The target is shikimate dehydrogenase (NADP(+)).

Target sequence: MADGEVTASDPRRVLVGLVGRGIQASRTPAMHQAEGRAQGIAYIYRLLDADRMGDGTLRLDDILAFAGHFGFDGLNVTFPYKQEIIPLLDELSEAAEALGSVNTVVLRGGRRIGHNTDLWGFTESFRGGMAGAPRDSVLLLGAGGAGAAVAHAVLQLGVRQLLVGDIVPAKAAALAQRLGSLFGPDRVTAVSDFAAAAQQTDGIVNATPVGMAKLPGIPLDPALLRPECWVADIVYFPLETELLAAARQRGCRTLNGEGMAVHQAARAFELFTGIQPDVDRMKAAFATFGDKPVPERAGGGESRQAYENETGRKT

Starting binder sequence: MREELEELYASLGDKVSDENKKIIIDVFFGDHLDHFDKDDVIDYLVGVMKLSEEEKEAFRQVIYELARR

In silico complex, binder last:
Amino acid sequence: MADGEVTASDPRRVLVGLVGRGIQASRTPAMHQAEGRAQGIAYIYRLLDADRMGDGTLRLDDILAFAGHFGFDGLNVTFPYKQEIIPLLDELSEAAEALGSVNTVVLRGGRRIGHNTDLWGFTESFRGGMAGAPRDSVLLLGAGGAGAAVAHAVLQLGVRQLLVGDIVPAKAAALAQRLGSLFGPDRVTAVSDFAAAAQQTDGIVNATPVGMAKLPGIPLDPALLRPECWVADIVYFPLETELLAAARQRGCRTLNGEGMAVHQAARAFELFTGIQPDVDRMKAAFATFGDKPVPERAGGGESRQAYENETGRKT
Amino acid sequence: MREELEELYASLGDKVSDENKKIIIDVFFGDHLDHFDKDDVIDYLVGVMKLSEEEKEAFRQVIYELARR
């Protein structure tokens, strides 16, 4: 499979995919293929949607075996496989091992190497957008899978004290304990009083789903936002969340979720190809995702009316 | 899959608002574009509900099983 590499006179061919369930609307193929085209690569990014394979019964290990046999160079991995795939891999990167979660698999020389690019994605986004930001203390809201990647990233970036909150206190406690084992117990603490923490920290990061287009709202009382406190939100649809809008109005320095989304994809492209992508070009491709409407909805914007009709028990 | 979620809603009666039911269905069966896994989004939504801890755990188990099929 790997022996089919293109000669110097032919364009290089790369075959990758996304494995998961319910992924038909993914726009990741377009972003990768656009960058591949700009690099002169015959780059094919396929959706490996388990919901459509074998009437939804095809096992993850079968999907991996087929990808290897058919010459895939790699796979992105999404829900629900990011943990389940780990026992099927030969190696994990340091980040994937620390997070216990894989979103990228490199298939090379018959080996399966797991990575997690969300940690890289947030790190590079923060470096690019928040240069010089104070980082003695940071409040992180959200201790789910995305929150874990962000928590790890901010500790690696040198945040001296990370305060972790979650509306499920056990999740914050478990994350703080795990990261305390890795970075030192004095570096991370679970908190339940988000308001008190917000008043004292240099920065606040939202890693909860609050503020997504599908779950509008703000995860923290905006009156708590002090102008000297920076605010980051990993939500990227919309890019200007209610939290970030409130932070901007109060004079806070802000970071939206675009950089994390673009940098994680750019890292995956580099892992698959060995070629450093043009991040600005990938960012431009990502921006067209945000502009593409869903044509069948009524009402000119986001609307819950189609939501009611599709959920209906209208008998 | 949807049927199992409907059965859970019936067992919970009015404890889950119609608005929250619709949001959960949209998140679970629809698309979303952010960094979050569907089970983390549902876990957040269940976490804000006024349910007993036993009811929350039963809810999460149904969602988790549906997501893992």

All structures and outcomes here are computed by structure prediction, and none is measured in an experiment.

## Variant 1

The starting binder is the first template. Its Asp26 forms a salt bridge with target Lys214 and touches Tyr307, while its Lys38 rests on target Phe79. What does D26E+K38A do?

It is predicted to destabilize the complex severely. No reliable pose emerges. Glutamate may misplace the charge, or alanine may leave Phe79 uncovered.

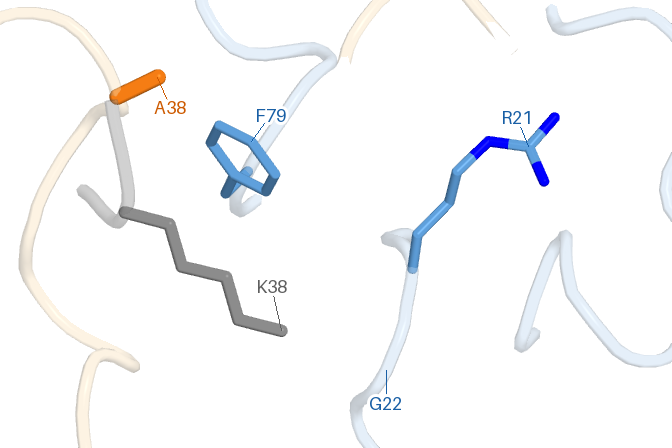
K38A on the template's pose near target Arg21, Gly22 and Phe79, with the old side chain gray, the new one orange and target residues blue. These views use one predicted model apiece and draw its polar contacts as dashes; the text follows the consensus of the predictions, so the two can differ.

## Variant 2

Binder Phe36 lies among target residues including Pro209, Met212, Ile234 and Val235. Binder Arg69 hydrogen-bonds through its backbone to target Arg21, Lys22 grazes target Thr311, and Glu6 has no steady partner. How does E6Y+K22E+F36K+R69W fare?

It comes out behind in the prediction. The pose shifts, leaving Lys36 only brushing target Tyr236 and Trp69 brushing target Gly56. A charge probably suits the largely nonpolar site at position 36 poorly.

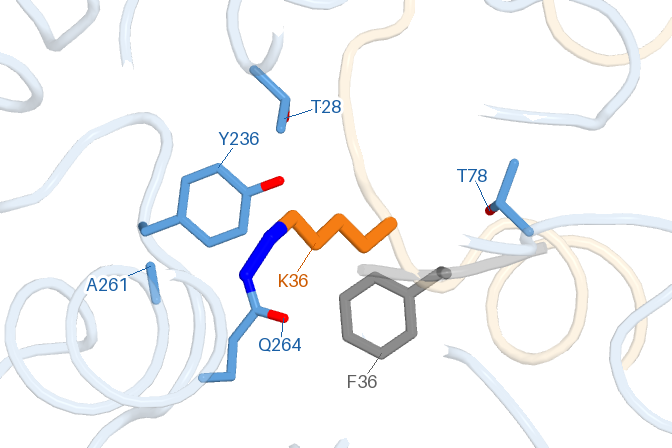
F36K near target Tyr236, Ala261 and Gln264, with the old binder laid onto the new pose.

## Variant 3

Beside Phe36, binder His35 lies against target Ile234, Tyr236, Met260 and Ala261, while binder Leu33 lacks a steady contact. What follows from K22E+L33E+H35G+F36V?

The modelled interface improves, and this becomes the template. In a shifted pose, Glu33 forms a salt bridge with target Arg27 and touches Phe237. Gly35 makes a backbone-to-backbone hydrogen bond with target Tyr236, and Val36 retains target Pro209, Met212 and Val235. Smaller side chains may let the loop settle while keeping position 36 nonpolar, though no mutation is tested alone.

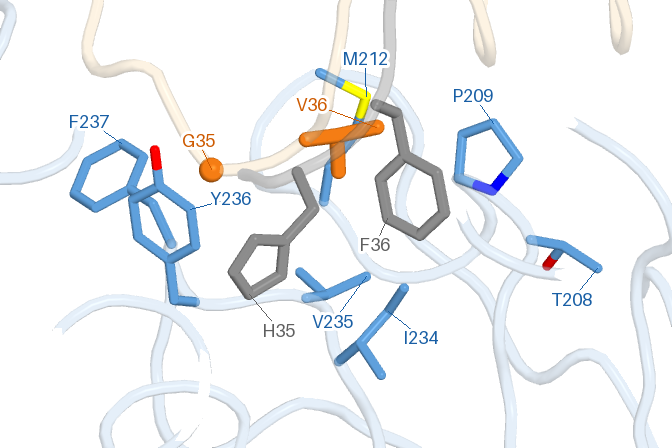
F36V and H35G near target Pro209, Met212, Val235 and Tyr236.

## Variant 4

Binder Glu33 pairs with target Arg27, and binder Asp43 with target Lys171. Binder Tyr44 covers target Ile167, Pro209, Val210 and Leu215, and binder Arg68 sits against the like-charged target Arg21. What about E33Q+D43T+Y44L+R68E?

This is computed to be strongly unfavorable, with no dependable pose. Removing the charges behind these salt bridges and shrinking the aromatic side chain could each contribute.

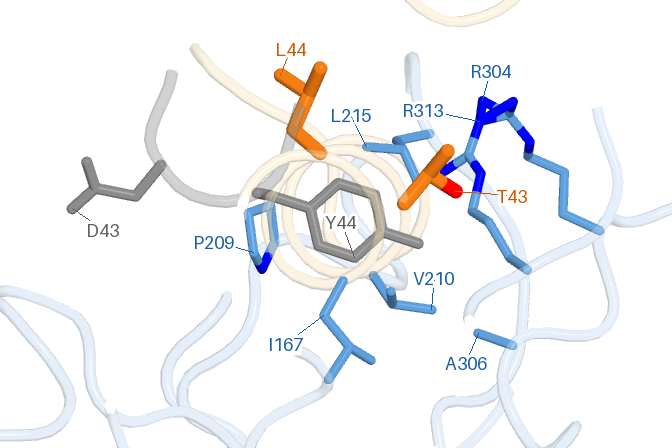
Y44L and D43T on the template's pose, near target Ile167, Pro209, Val210 and Leu215.

## Variant 5

Y44F+R68M keeps a ring at the binder position facing target Ile167 and Pro209, and removes the positive charge beside target Arg21. What is the effect?

The modelled interface deteriorates sharply, again without a trustworthy pose. The tyrosine hydroxyl or the arginine may matter, but the template's contacts do not explain so large a loss.

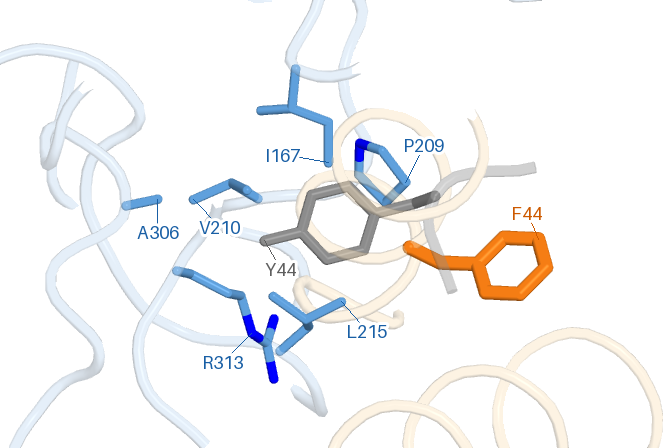
Y44F on the template's pose, near target Ile167, Pro209, Val210 and Leu215.

## Variant 6

Binder Val27 touches target Lys214, and Gly35 bonds to target Tyr236. Binder Lys38 contacts target Phe79 and the Gly22 backbone, while binder Val48 grazes target Ile167 and Thr315. Where does V27E+G35M+K38Q+V48D land?

It comes out behind in the prediction, although Glu27 and Asp48 gain salt bridges to target Lys214 and Arg304. Gln38 stays on Phe79. As the pose shifts, Met35 lies against target Met212 and Lys214, and binder Val36 loses Met212. Bulk at position 35 may displace the loop.

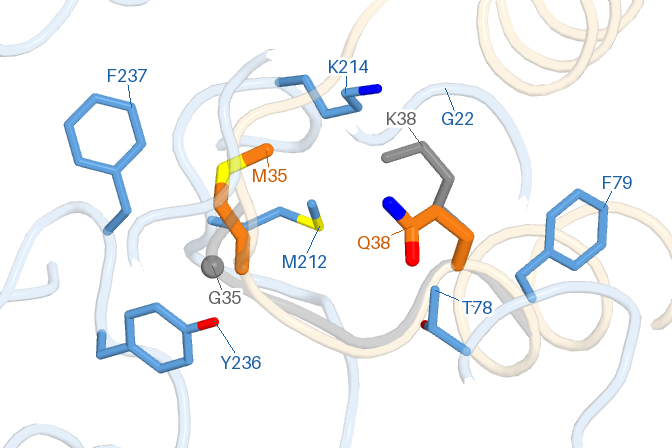
G35M and K38Q near target Phe79, Met212, Lys214 and Tyr236.

## Variant 7

Binder His32 only skims target Ala25 and Lys214, and Lys38 still meets target Gly22 and Phe79. What does H32N+K38Q bring?

It is predicted to stabilize the complex and becomes the template. The pose shifts, and Asn32 hydrogen-bonds to target Lys214 and, backbone to backbone, to target Gly22. Gln38 keeps Phe79, while binder Gly35 loses its bond to target Tyr236. The compact amide may fit this polar spot better than histidine, though K38Q could share the credit.

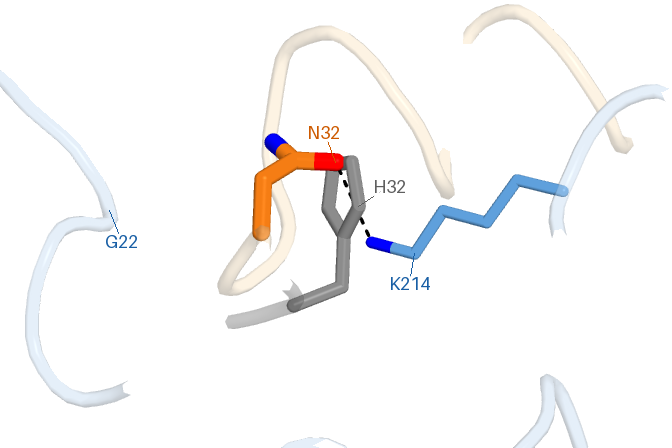
H32N near target Gly22 and Lys214, with the old binder laid onto the new pose.

## Variant 8

Neither binder Asp14 nor Lys50 touches the target steadily. Does D14E+K50Q matter?

It is computed to be unfavorable. The new residues also stay clear of the target, yet binder Asn32 loses its hydrogen bond to target Lys214, and binder Glu33 its salt bridge to target Arg27. Any effect seems indirect, and its cause is unclear.

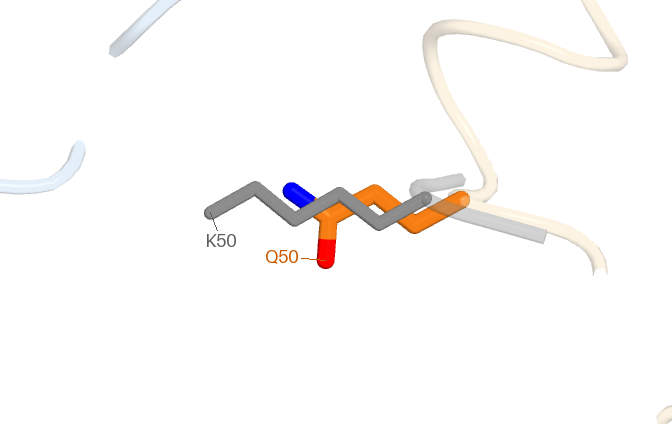
K50Q, with no target residue close enough to draw.

## Variant 9

Binder Asp26 now holds target Lys214 through packing and a backbone hydrogen bond. Binder Asp37 pairs with target Lys82, Gln38 rests on target Phe79, and Met1 is free. How does M1N+D26E+D37E+Q38N compare?

It falls far behind in the prediction. Glu26 and Glu37 form salt bridges with those lysines, and Asn38 still reaches Phe79, but the pose shifts and binder Phe28 leaves Phe79. Altered side-chain lengths may preserve charge pairs at the expense of surrounding packing.

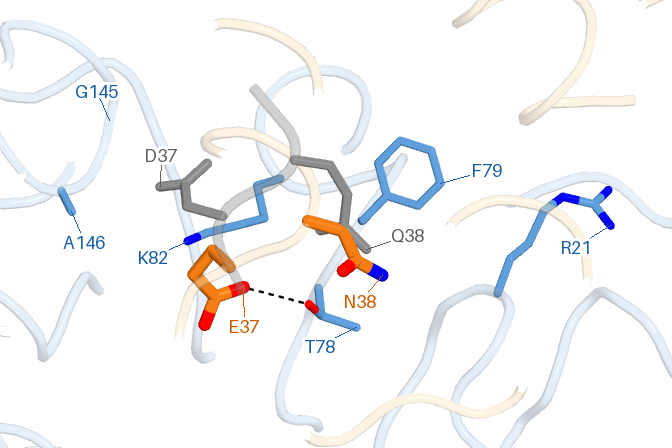
D37E and Q38N near target Phe79 and Lys82.

## Variant 10

Binder Gln38 lies on target Phe79, which binder Ile63 also grazes. Binder Val48 skims target Ile167, and Met1 has no steady partner. What results from M1L+Q38S+V48I+I63S?

The complex is predicted to be greatly destabilized. Ser38 keeps Phe79 but Ser63 does not, while Leu1 and Ile48 make only glancing contacts. The pose shifts, and binder Ile23 leaves target Leu215. Small polar residues may support the packing around Phe79 less well.

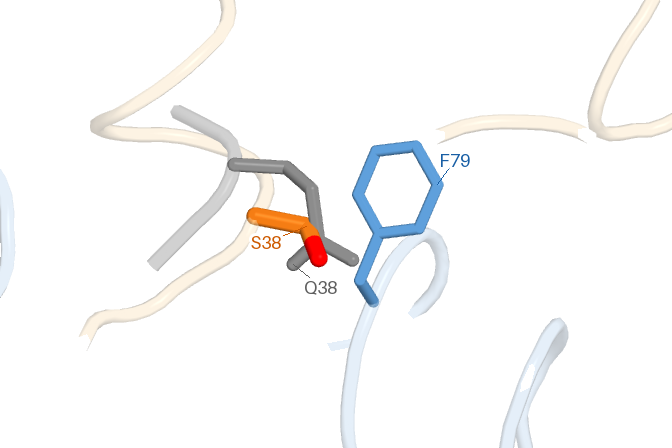
Q38S beside target Phe79.

## Variant 11

Binder Tyr9 and Lys56 sit in helices without steady target contacts. What does Y9F+K56E change?

The prediction is essentially unchanged, and the template stays. Neither new residue engages the target, which probably explains why even a charge reversal is tolerated.

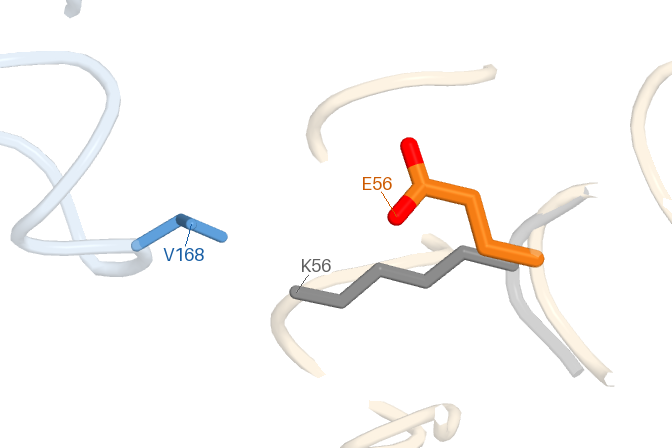
K56E with target Val168.

## Variant 12

Binder Arg68 now lies against target Pro80 and forms a salt bridge with Glu84. Binder Val48 and Ile63 graze target Ile167 and Phe79 respectively, and binder Glu22 is free. How does E22R+V48T+I63A+R68E do?

The modelled interface deteriorates greatly. In a shifted pose, Glu68 sits against the like-charged target Glu84, and Ala63 loses Phe79, while contacts at positions 22 and 48 hardly change. Repulsion may contribute, but the earlier loss with neutral methionine hints that arginine itself may be useful.

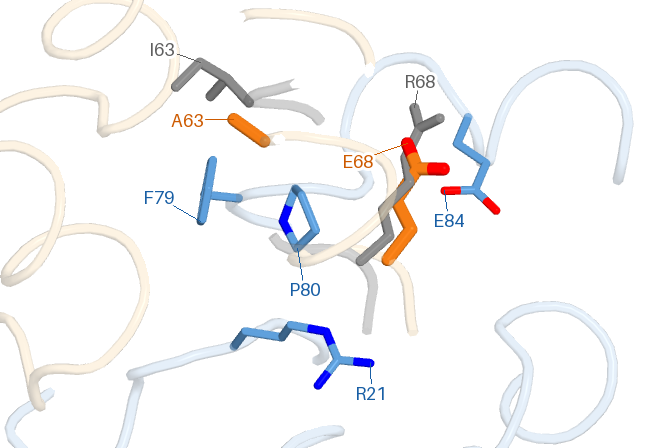
R68E and I63A near target Arg21, Phe79, Pro80 and Glu84.

## Variant 13

Binder Asp34 hydrogen-bonds with target Ser26, Arg27, Thr28 and Tyr236, while binder Tyr9, Asp14 and Ile42 lack steady contacts. What comes of Y9F+D14E+D34Y+I42M?

It comes out ahead in the prediction and becomes the template. Tyr34 trades those bonds for packing against target Met212 and Lys214, and Met42 brushes target Phe79, while Phe9 and Glu14 remain free. Binder Gly35 regains its bond to target Tyr236, and Asp26 forms a salt bridge with Lys214. A ring against methionine and the lysine's hydrocarbon stem plausibly helps, though D34Y is not isolated.

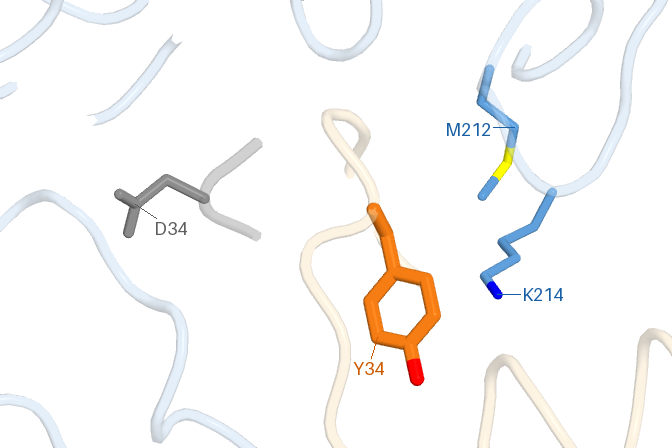
D34Y near target Met212 and Lys214, with the old binder laid onto the new pose.

## Variant 14

Binder Asn20 and Ser52 have no steady target partners. What does N20Y+S52D do?

It is computed to be about neutral, so the template stays. Neither replacement finds a lasting contact, consistent with these positions contributing little.

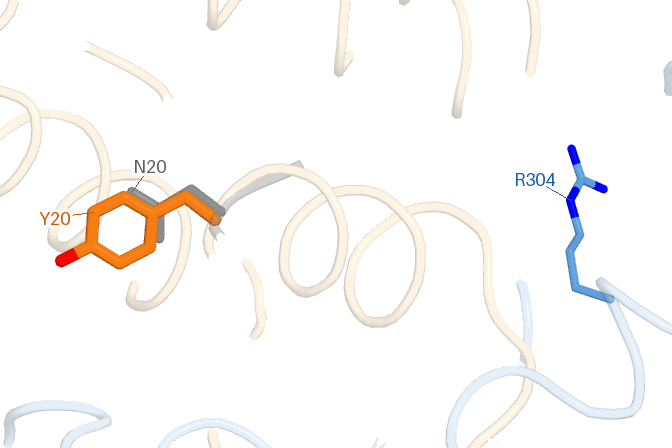
N20Y with target Arg304.

## What the predictions favor

The best design is variant 13, which also carries the mutations of variants 3 and 7. It comes out far ahead of the start, with a confidently predicted interface.

Final sequence: MREELEELFASLGEKVSDENKEIIIDVFFGDNEYGVDQDDVMDYLVGVMKLSEEEKEAFRQVIYELARR

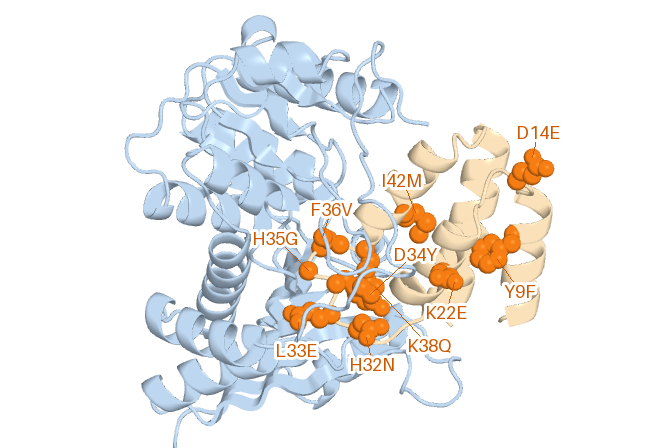
The final complex, with the target pale blue, the binder pale orange and side chains that differ from the start as orange spheres.

The predictions favor a binder loop with small nonpolar Val36 against target Pro209, Met212 and Val235, and Gly35 along the Tyr236 backbone. Aromatic Tyr34 covers target Met212 and Lys214, with polar Asn32 also against Lys214. In the following helix, Val41 and Tyr44 extend the packing over target Pro209, with Tyr44 reaching Ile167, Val210 and Leu215. Binder Phe28, Gln38, Tyr64 and Ala67 surround target Phe79.

Charges complement this packing. Binder Asp26, Glu33, Asp37 and Asp43 pair with target Lys214, Arg27, Lys82 and Lys171 respectively, binder Arg68 meets target Glu84, and binder Asp40 bonds to the backbone of target Gly145 and Ala146.

Because mutations always came in groups, the warnings are inferences. The predictions disfavor a positive charge at binder position 36, bulk at 35, glutamate at 26, side chains shorter than glutamine at 38, small residues at 63, and replacing Tyr44 or Arg68. They also disfavor trading established packing for extra salt bridges.